Designing a nanobody against holo-[acyl-carrier-protein] synthase

The target is holo-[acyl-carrier-protein] synthase from Streptomycetaceae.

Target sequence: MNQPLIGVDLVPLSRVDELLDPGIGPLLRKYLSPEELTVSRTPDGAPDQSRIAGRLAAKEAVFKLLGAVGRPVPWQGIEVLRGPGGRPGIRLSGRAAELARAAGLGPIDVSISHDAGFAIAVATSSSARSAPSLPAPSHPATSPDHSTSQQSATPKGMP

Starting nanobody, numbered sequentially rather than by an antibody scheme: QVQLQESGGGLVQPGGSLRLSCAASGLNIDFNYMSWYRQAPGKERELVATTTAFNTMPQYADSVKGRFTISRDNAKNTVSLQMNSLKPEDTAVYYCNLARFDSDDGEEYWGQGTQVTVSS

Predicted structure:
Amino acid sequence: MNQPLIGVDLVPLSRVDELLDPGIGPLLRKYLSPEELTVSRTPDGAPDQSRIAGRLAAKEAVFKLLGAVGRPVPWQGIEVLRGPGGRPGIRLSGRAAELARAAGLGPIDVSISHDAGFAIAVATSSSARSAPSLPAPSHPATSPDHSTSQQSATPKGMP
Amino acid sequence: QVQLQESGGGLVQPGGSLRLSCAASGLNIDFNYMSWYRQAPGKERELVATTTAFNTMPQYADSVKGRFTISRDNAKNTVSLQMNSLKPEDTAVYYCNLARFDSDDGEEYWGQGTQVTVSS
């Protein structure tokens, strides 16, 4: 009983320009792992806008497969690396890996294309489980107290 | 001090429209996940809509697809939820949520909520 799953997202190259000013800075290093940064350069060593946009689109497409959109999953937990034959491959770690295991996902495949000022990524997998209308995953301790708590003035580690 | 303040809730007849707004202070919403959740009496809180980091393909709960639209205005540091074709089952307290994209500990912030009531 395998259920095919598809995630898709677009990233405008112009938004990547915002992350590249100036160059590969601290913000991009929060999105991309060191290994991802290594493979996102032109032969001259400069940041490759197109490869960066493709990886960001792929990460978002994978978030959709995981059902992680709106949940605090670090982007570095979904790595888009070079796989066999130069095709993109996905490596999951941390909370992303936990969500994939809980969803019963098989191997994740991804395809990336660029056109018209966008990178587009499609991510696919299959799940051994049906994707029924189950209740949302059990709420972690991150739910706000029933409106008696203000947001913290200084956030401590997130739930 | 990060604060999220919702507004725009109220009483509306079925088939009507409302626009919710969430103003953020203390943190820039750009590149963070901004979401709307709702909680009806006696039910668990559920995700309604969320932006993505690049705000190109927002996600919606199946129950609101085609009727609700989330949008953000980064210059005003606000996120909005346009709610059309409202139904009695949309009655709930609506909460704005900001989730940090880069936090290993799942750092997130919540507003106090705004009531939406849909009744004839």
């Amino acid at each position: 009983m395998n259920q095919p799953l598809i995630g898709v997202d677009l990233v405008p190259l112009s938004r990547v320009d915002e992350l590249l000013d100036p160059g590969i800075g601290p913000l991009l290093r929060k999105y991309l792992s060191p290994e991802e940064l290594t493979v996102s350069r032109t032969p001259d060593g400069a940041p490759d806008q197109s490869r960066i946009a493709g990886r960001l689109a792929a990460k978002e497409a994978v978030f959709k497969l995981l059902g992680a959109v709106g949940r605090p999953v670090p982007w570095q937990g979904i790595e888009v690396l070079r796989g066999p034959g130069g095709r993109p491959g996905i490596r999951l770690s941390g909370r992303a890996a936990e969500l994939a295991r809980a969803a019963g996902l098989g191997p994740i495949d991804v395809s990336i294309s660029h056109d018209a000022g966008f990178a587009i990524a499609v991510a696919t997998s299959s799940s051994a489980r049906s994707a029924p209308s189950l209740p949302a995953p059990s709420h972690p301790a991150t739910s706000p107290d029933h409106s008696t708590s203000q947001q913290s003035a200084t956030p401590k580690g997130m739930p | 001090q990060v604060q999220l303040q919702e507004s725009g809730g109220g009483l509306v007849q079925p088939g009507g429209s409302l626009r919710l707004s969430c103003a953020a202070s203390g943190l820039n919403i750009d590149f963070n996940y901004m979401s709307w959740y709702r909680q009806a009496p006696g039910k668990e809180r559920e995700l309604v809509a969320t932006t993505t980091a690049f705000n190109t393909m927002p996600q919606y709960a199946d129950s609101v697809k085609g009727r609700f639209t989330i949008s953000r205005d980064n210059a005003k540091n606000t996120v909005s939820l346009q709610m059309n074709s409202l139904k009695p089952e949309d009655t709930a307290v609506y909460y704005c949520n900001l989730a940090r994209f880069d936090s290993d500990d799942g750092e997130e912030y919540w507003g106090q909520g705004t009531q939406v009531t849909v009744s004839s």

All structures and binding changes here are computer predictions, not measurements.

Q: What happens with histidine in place of the binder's Phe31, tryptophan in place of Ser103 and glycine in place of Glu108?

A: Computed binding goes down. Phe31, in CDR1, rests against the target's Leu19, Leu27 and Tyr31, while the two CDR3 residues contribute little contact. A more polar ring may suit that greasy patch less well, but the mutant cannot be placed reliably, so the cause stays open.

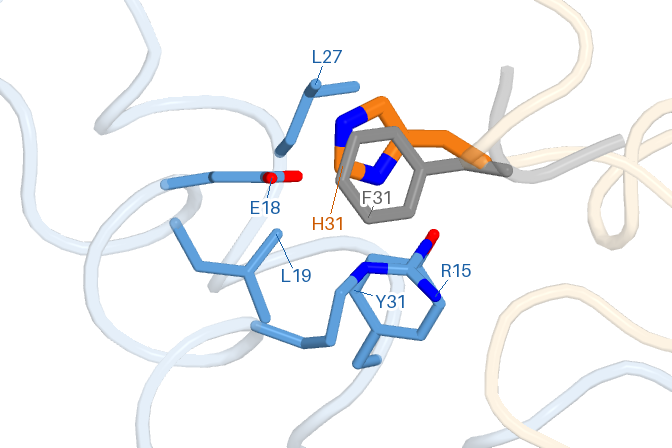
Histidine in place of Phe31, with the old side chain gray, the new one orange and target residues, including Leu19, Leu27 and Tyr31, blue. Throughout, dashed lines are the polar contacts of just the one model drawn; some don't hold up in repeat predictions, and the text doesn't count them.

Q: What about serine in place of Asn55, valine in place of Phe101 and serine in place of Glu108?

A: This mutant is predicted to be strongly beneficial and becomes the baseline. In CDR2, Ser55 hydrogen-bonds to target Asp9, where asparagine had no stable partner. In CDR3, Val101 trades the target's Leu27 and Lys30 for Phe63 and Val73, and forms a backbone hydrogen bond with Trp75. The smaller side chain may let the loop settle closer, though the binder also shifts and no single change can take the credit.

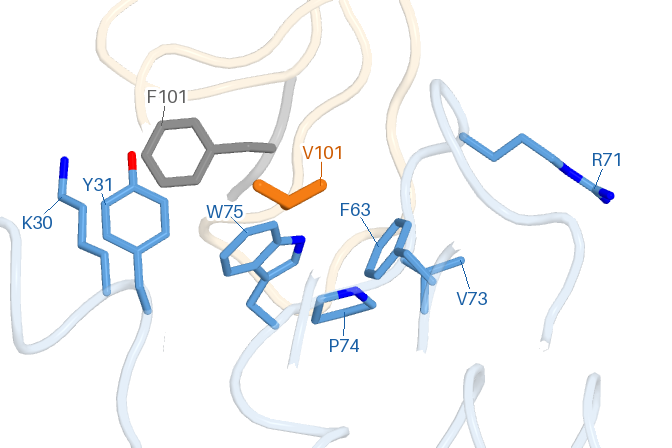
Valine in place of Phe101, with target Tyr31, Phe63, Val73 and Trp75.

Q: How does CDR3 take threonine in place of Ala99 and alanine in place of Gly106?

A: The pair is expected to help and joins the baseline. Thr99 keeps alanine's contacts with target Arg71 and Pro72 and adds a hydrogen bond to the Gly70 backbone. Ala106 lies against target Pro72 and Pro74, where glycine only grazed Pro72. Either change may improve the fit along this target loop.

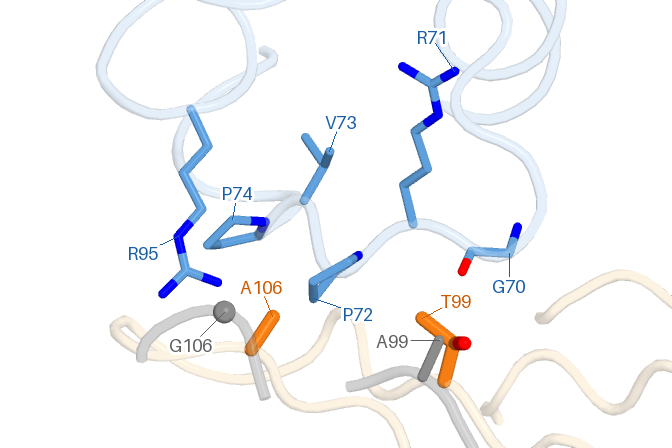
Threonine in place of Ala99 and alanine in place of Gly106, with target Gly70 through Pro74 and Arg95.

Q: And threonine in place of Phe54, asparagine in place of Thr99 and threonine in place of Arg100?

A: The mutant underperforms in silico. Phe54 sits among the target's Val11, Arg15, Leu19, Tyr31, Leu56 and Trp75, whereas threonine reaches only Val11 and Trp75. Asn99 keeps the bond to target Gly70, and Thr100 removes a positive charge near target Lys30, so the underfilled pocket is the likeliest cause.

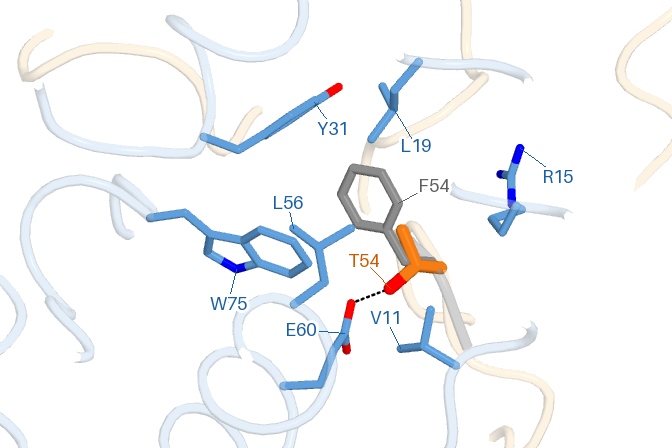
Threonine in place of Phe54, with target Val11, Leu19, Tyr31, Leu56 and Trp75.

Q: What does aspartate in place of Thr56 do?

A: Computed binding goes up, and the change is kept. Threonine touched target Pro12, while aspartate has no lasting partner, so local contacts do not explain the gain. It may be indirect: binder Asp102 gains a salt bridge to target Lys30, and binder Ser103 gains hydrogen bonds to the target backbone at Lys30 and Gln76.

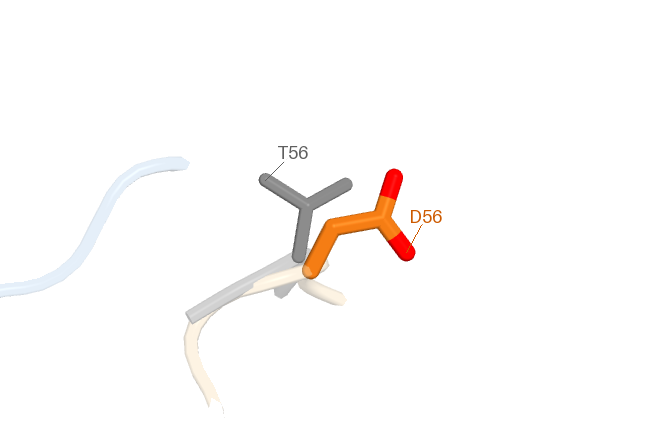
Aspartate in place of Thr56, with the old binder overlaid on the new pose and no target residue near enough to draw.

Q: What follows from lysine in place of Tyr33, alanine in place of Thr50 and isoleucine in place of Val101?

A: The combination is predicted to be strongly deleterious. Lys33 turns a hydrogen bond with target Glu60 into a salt bridge but loses Trp75. Ile101 loses target Phe63, while Ala50 still touches Val69. The new charge pair apparently cannot offset the altered packing, though the changes are not separated.

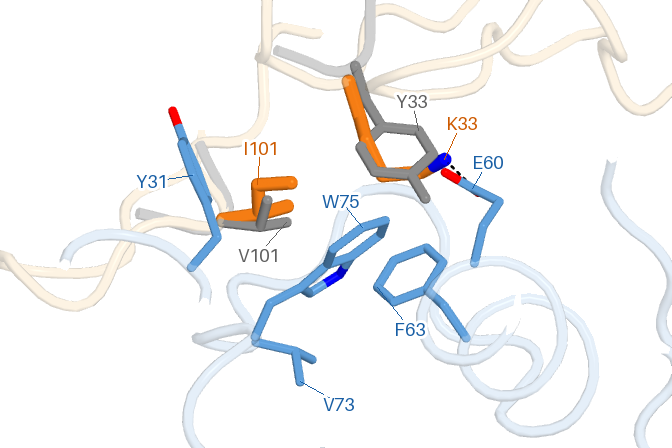
Isoleucine in place of Val101 and lysine in place of Tyr33, with target Tyr31, Glu60, Phe63 and Trp75.

Q: How about isoleucine in place of Phe54 and aspartate in place of Ser108?

A: These are expected to hurt. Ile54 no longer reaches target Leu19 or Tyr31, and Asp108 loses serine's hydrogen bond to the target's Gly70 backbone. Either loss could matter.

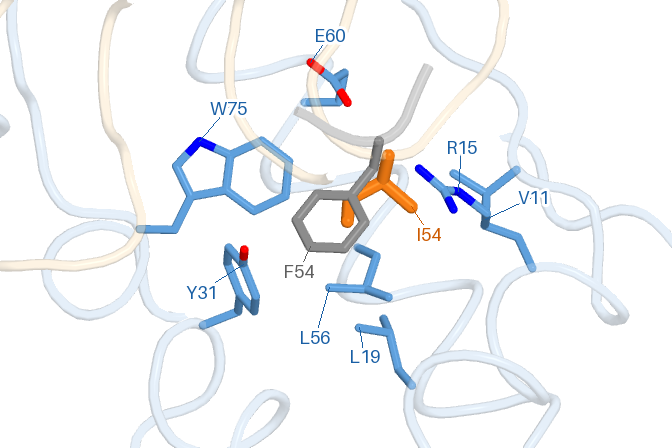
Isoleucine in place of Phe54, with target Leu19, Tyr31, Leu56 and Trp75.

Q: What if isoleucine in place of Phe54 comes with arginine in place of Asp30?

A: Computed binding falls sharply. Asp30 pairs with target Arg15 but sits near the like-charged Glu18, and arginine pairs with Glu18 instead. Ile54 again misses target Leu19. Giving up the Arg15 bridge may add to the cost, but the charge reversal is never tested alone.

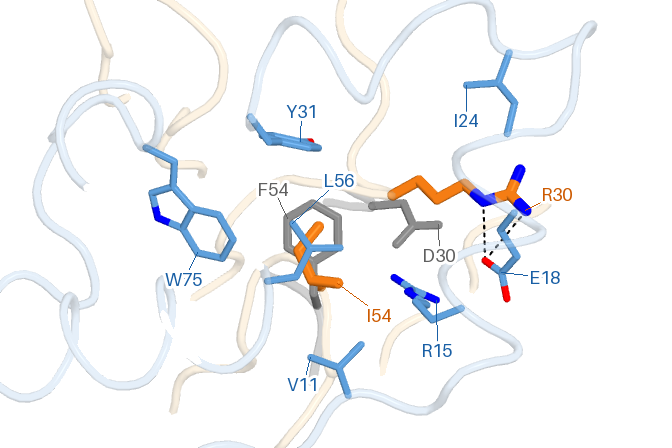
Isoleucine in place of Phe54 and arginine in place of Asp30, with target Arg15, Glu18, Tyr31 and Trp75.

Q: How does tryptophan in place of Gln59 fare?

A: It underperforms the baseline in silico. Glutamine lies against target Lys64, while tryptophan finds no consistent contact and the binder shifts. A slim, flexible side chain may fit here more easily than a rigid ring.

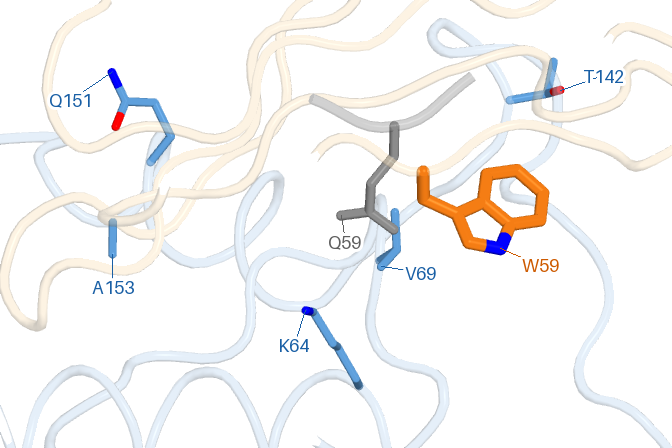
Tryptophan in place of Gln59, with target residues including Lys64 and Val69.

Q: What comes of serine in place of Met57?

A: It is predicted to be neutral, so the baseline keeps methionine. Packing against the target's strand at Asp9 and Leu10 gives way to a hydrogen bond with Asp9, apparently an even trade.

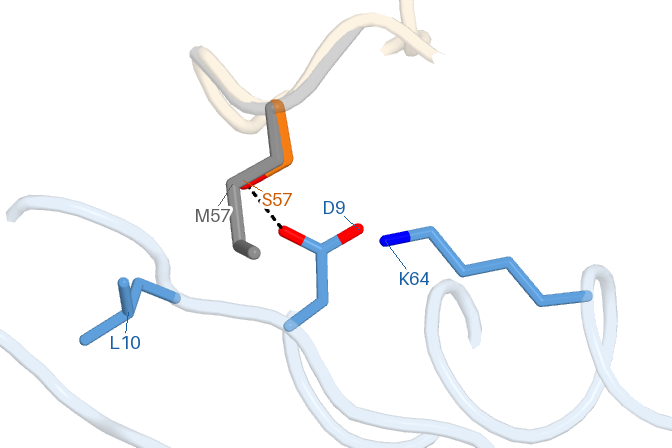
Serine in place of Met57, with target Asp9, Leu10 and Lys64 and the old binder overlaid on the new pose.

Q: And lysine in place of Phe54?

A: This is expected to hurt badly. No reliable pose emerges, so the new contacts are unknown. Plausibly, a charged chain is a poor substitute for a ring in this largely hydrophobic pocket, especially beside target Arg15.

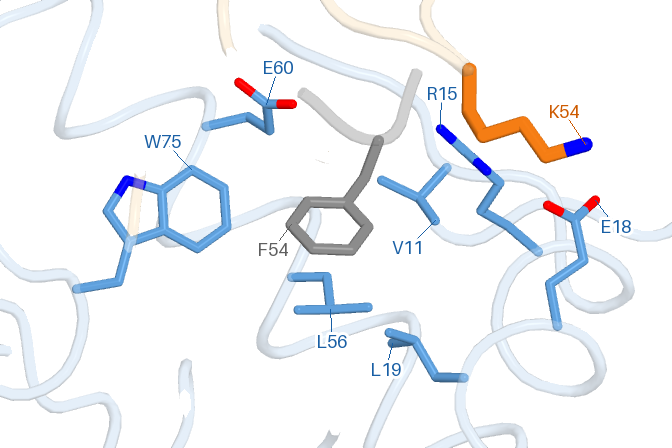
Lysine in place of Phe54, overlaid on the earlier pose, with target Arg15, Leu19, Leu56 and Trp75.

Q: What is the effect of aspartate in place of Ser55?

A: The change is predicted to be deleterious. Serine's hydrogen bond to target Asp9 is replaced by neighboring negative charges, which probably repel each other.

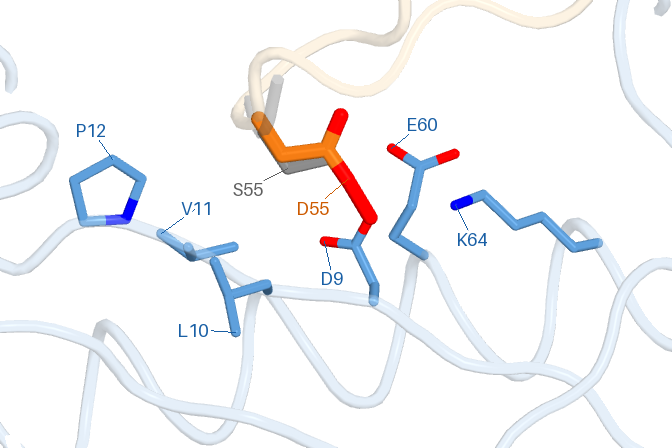
Aspartate in place of Ser55, with target Asp9, Leu10, Glu60 and Lys64.

Q: What about leucine in place of Phe54?

A: Computed binding drops steeply. Leucine still touches target Leu56 and Trp75 but loses the ring's packing against Arg15, Leu19 and Tyr31. As a lone change, it suggests that hydrophobicity is not enough and the pocket needs the ring's breadth.

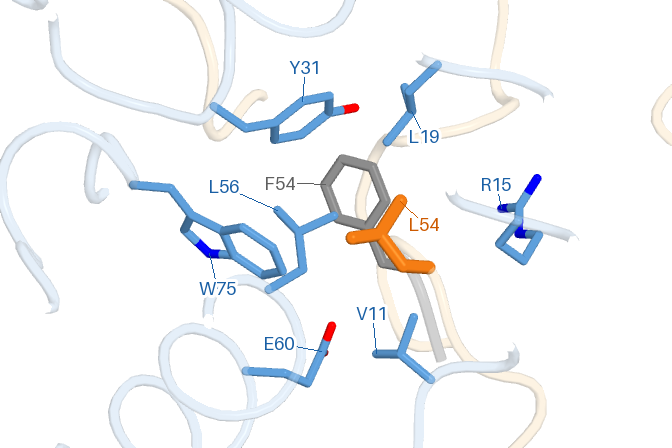
Leucine in place of Phe54, with target Arg15, Leu19, Tyr31, Leu56 and Trp75.

Q: How does valine in place of Ala106 compare?

A: It underperforms by a wide margin in silico. Valine adds contact with target Val73, but the binder moves, its Thr99 loses packing against target Gly70 and Arg71, and its Tyr37 loses a hydrogen bond to the Val69 backbone. The extra bulk may pry other residues off the target loop.

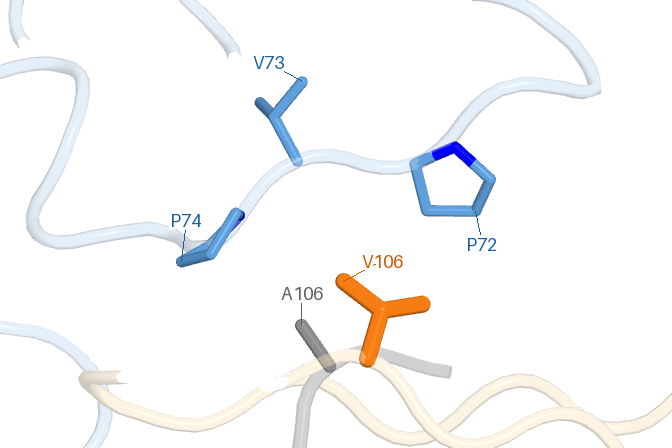
Valine in place of Ala106, with target Pro72, Val73 and Pro74.

Q: What happens with isoleucine in place of Ala53, glutamate in place of Ser55 and asparagine in place of Asp102?

A: The mutant is predicted to be highly deleterious. Its pose is too uncertain to interpret. Isoleucine might crowd target Trp75, which Ala53 touches, glutamate might repel target Asp9, and asparagine lacks the charge for the salt bridge to target Lys30.

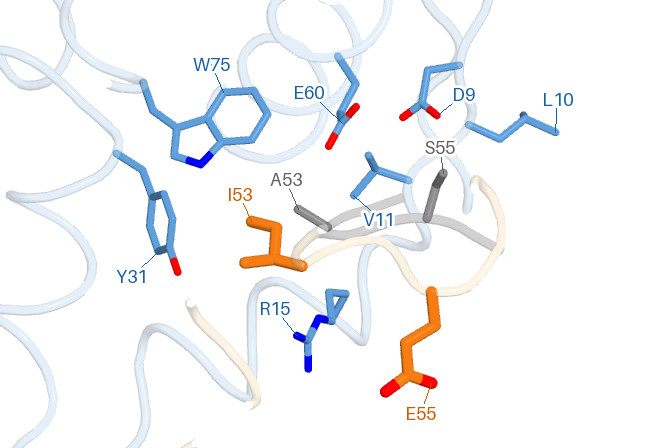
Isoleucine in place of Ala53 and glutamate in place of Ser55, with target Asp9, Arg15, Glu60 and Trp75.

The best design carries Ser55, Asp56, Thr99, Val101, Ala106 and Ser108. It far outperforms the starting nanobody in silico, and its interface is predicted with confidence.

Final sequence: QVQLQESGGGLVQPGGSLRLSCAASGLNIDFNYMSWYRQAPGKERELVATTTAFSDMPQYADSVKGRFTISRDNAKNTVSLQMNSLKPEDTAVYYCNLTRVDSDDAESYWGQGTQVTVSS

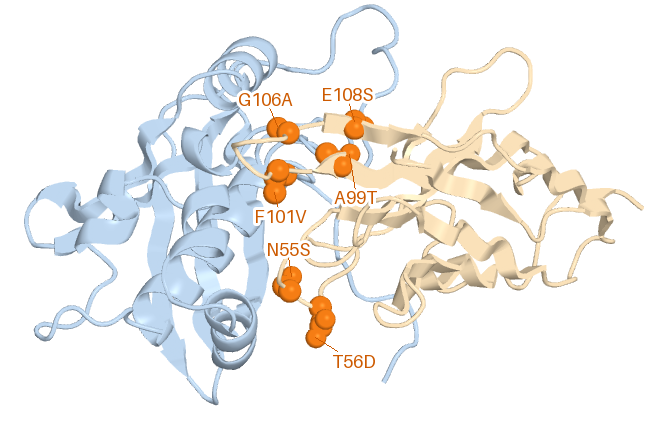
The final complex, with the target pale blue, the binder pale orange and side chains that differ from the start as orange spheres.

The predictions favor a binder that keeps the aromatic Phe54 in the pocket lined by the target's Leu19, Tyr31, Leu56 and Trp75. Beside it, they favor a small, uncharged hydrogen-bond donor at 55, facing target Asp9. Aspartate is preferred to threonine at 56 and glutamine to tryptophan at 59, while 57 accepts methionine or serine.

In CDR3, the favored side chains are compact: Val101 against the target's aromatic residues, and Thr99, Ala106 and Ser108 along its loop from Gly70 to Pro74. The best design also retains Tyr33 against target Glu60 and Trp75, and salt bridges from Asp30 and Asp102 to target Arg15 and Lys30. Most of this evidence comes from grouped changes. The clearest things to avoid, each predicted to hurt on its own, are leucine or lysine at 54, a negative charge at 55, tryptophan at 59 and the added bulk of valine at 106.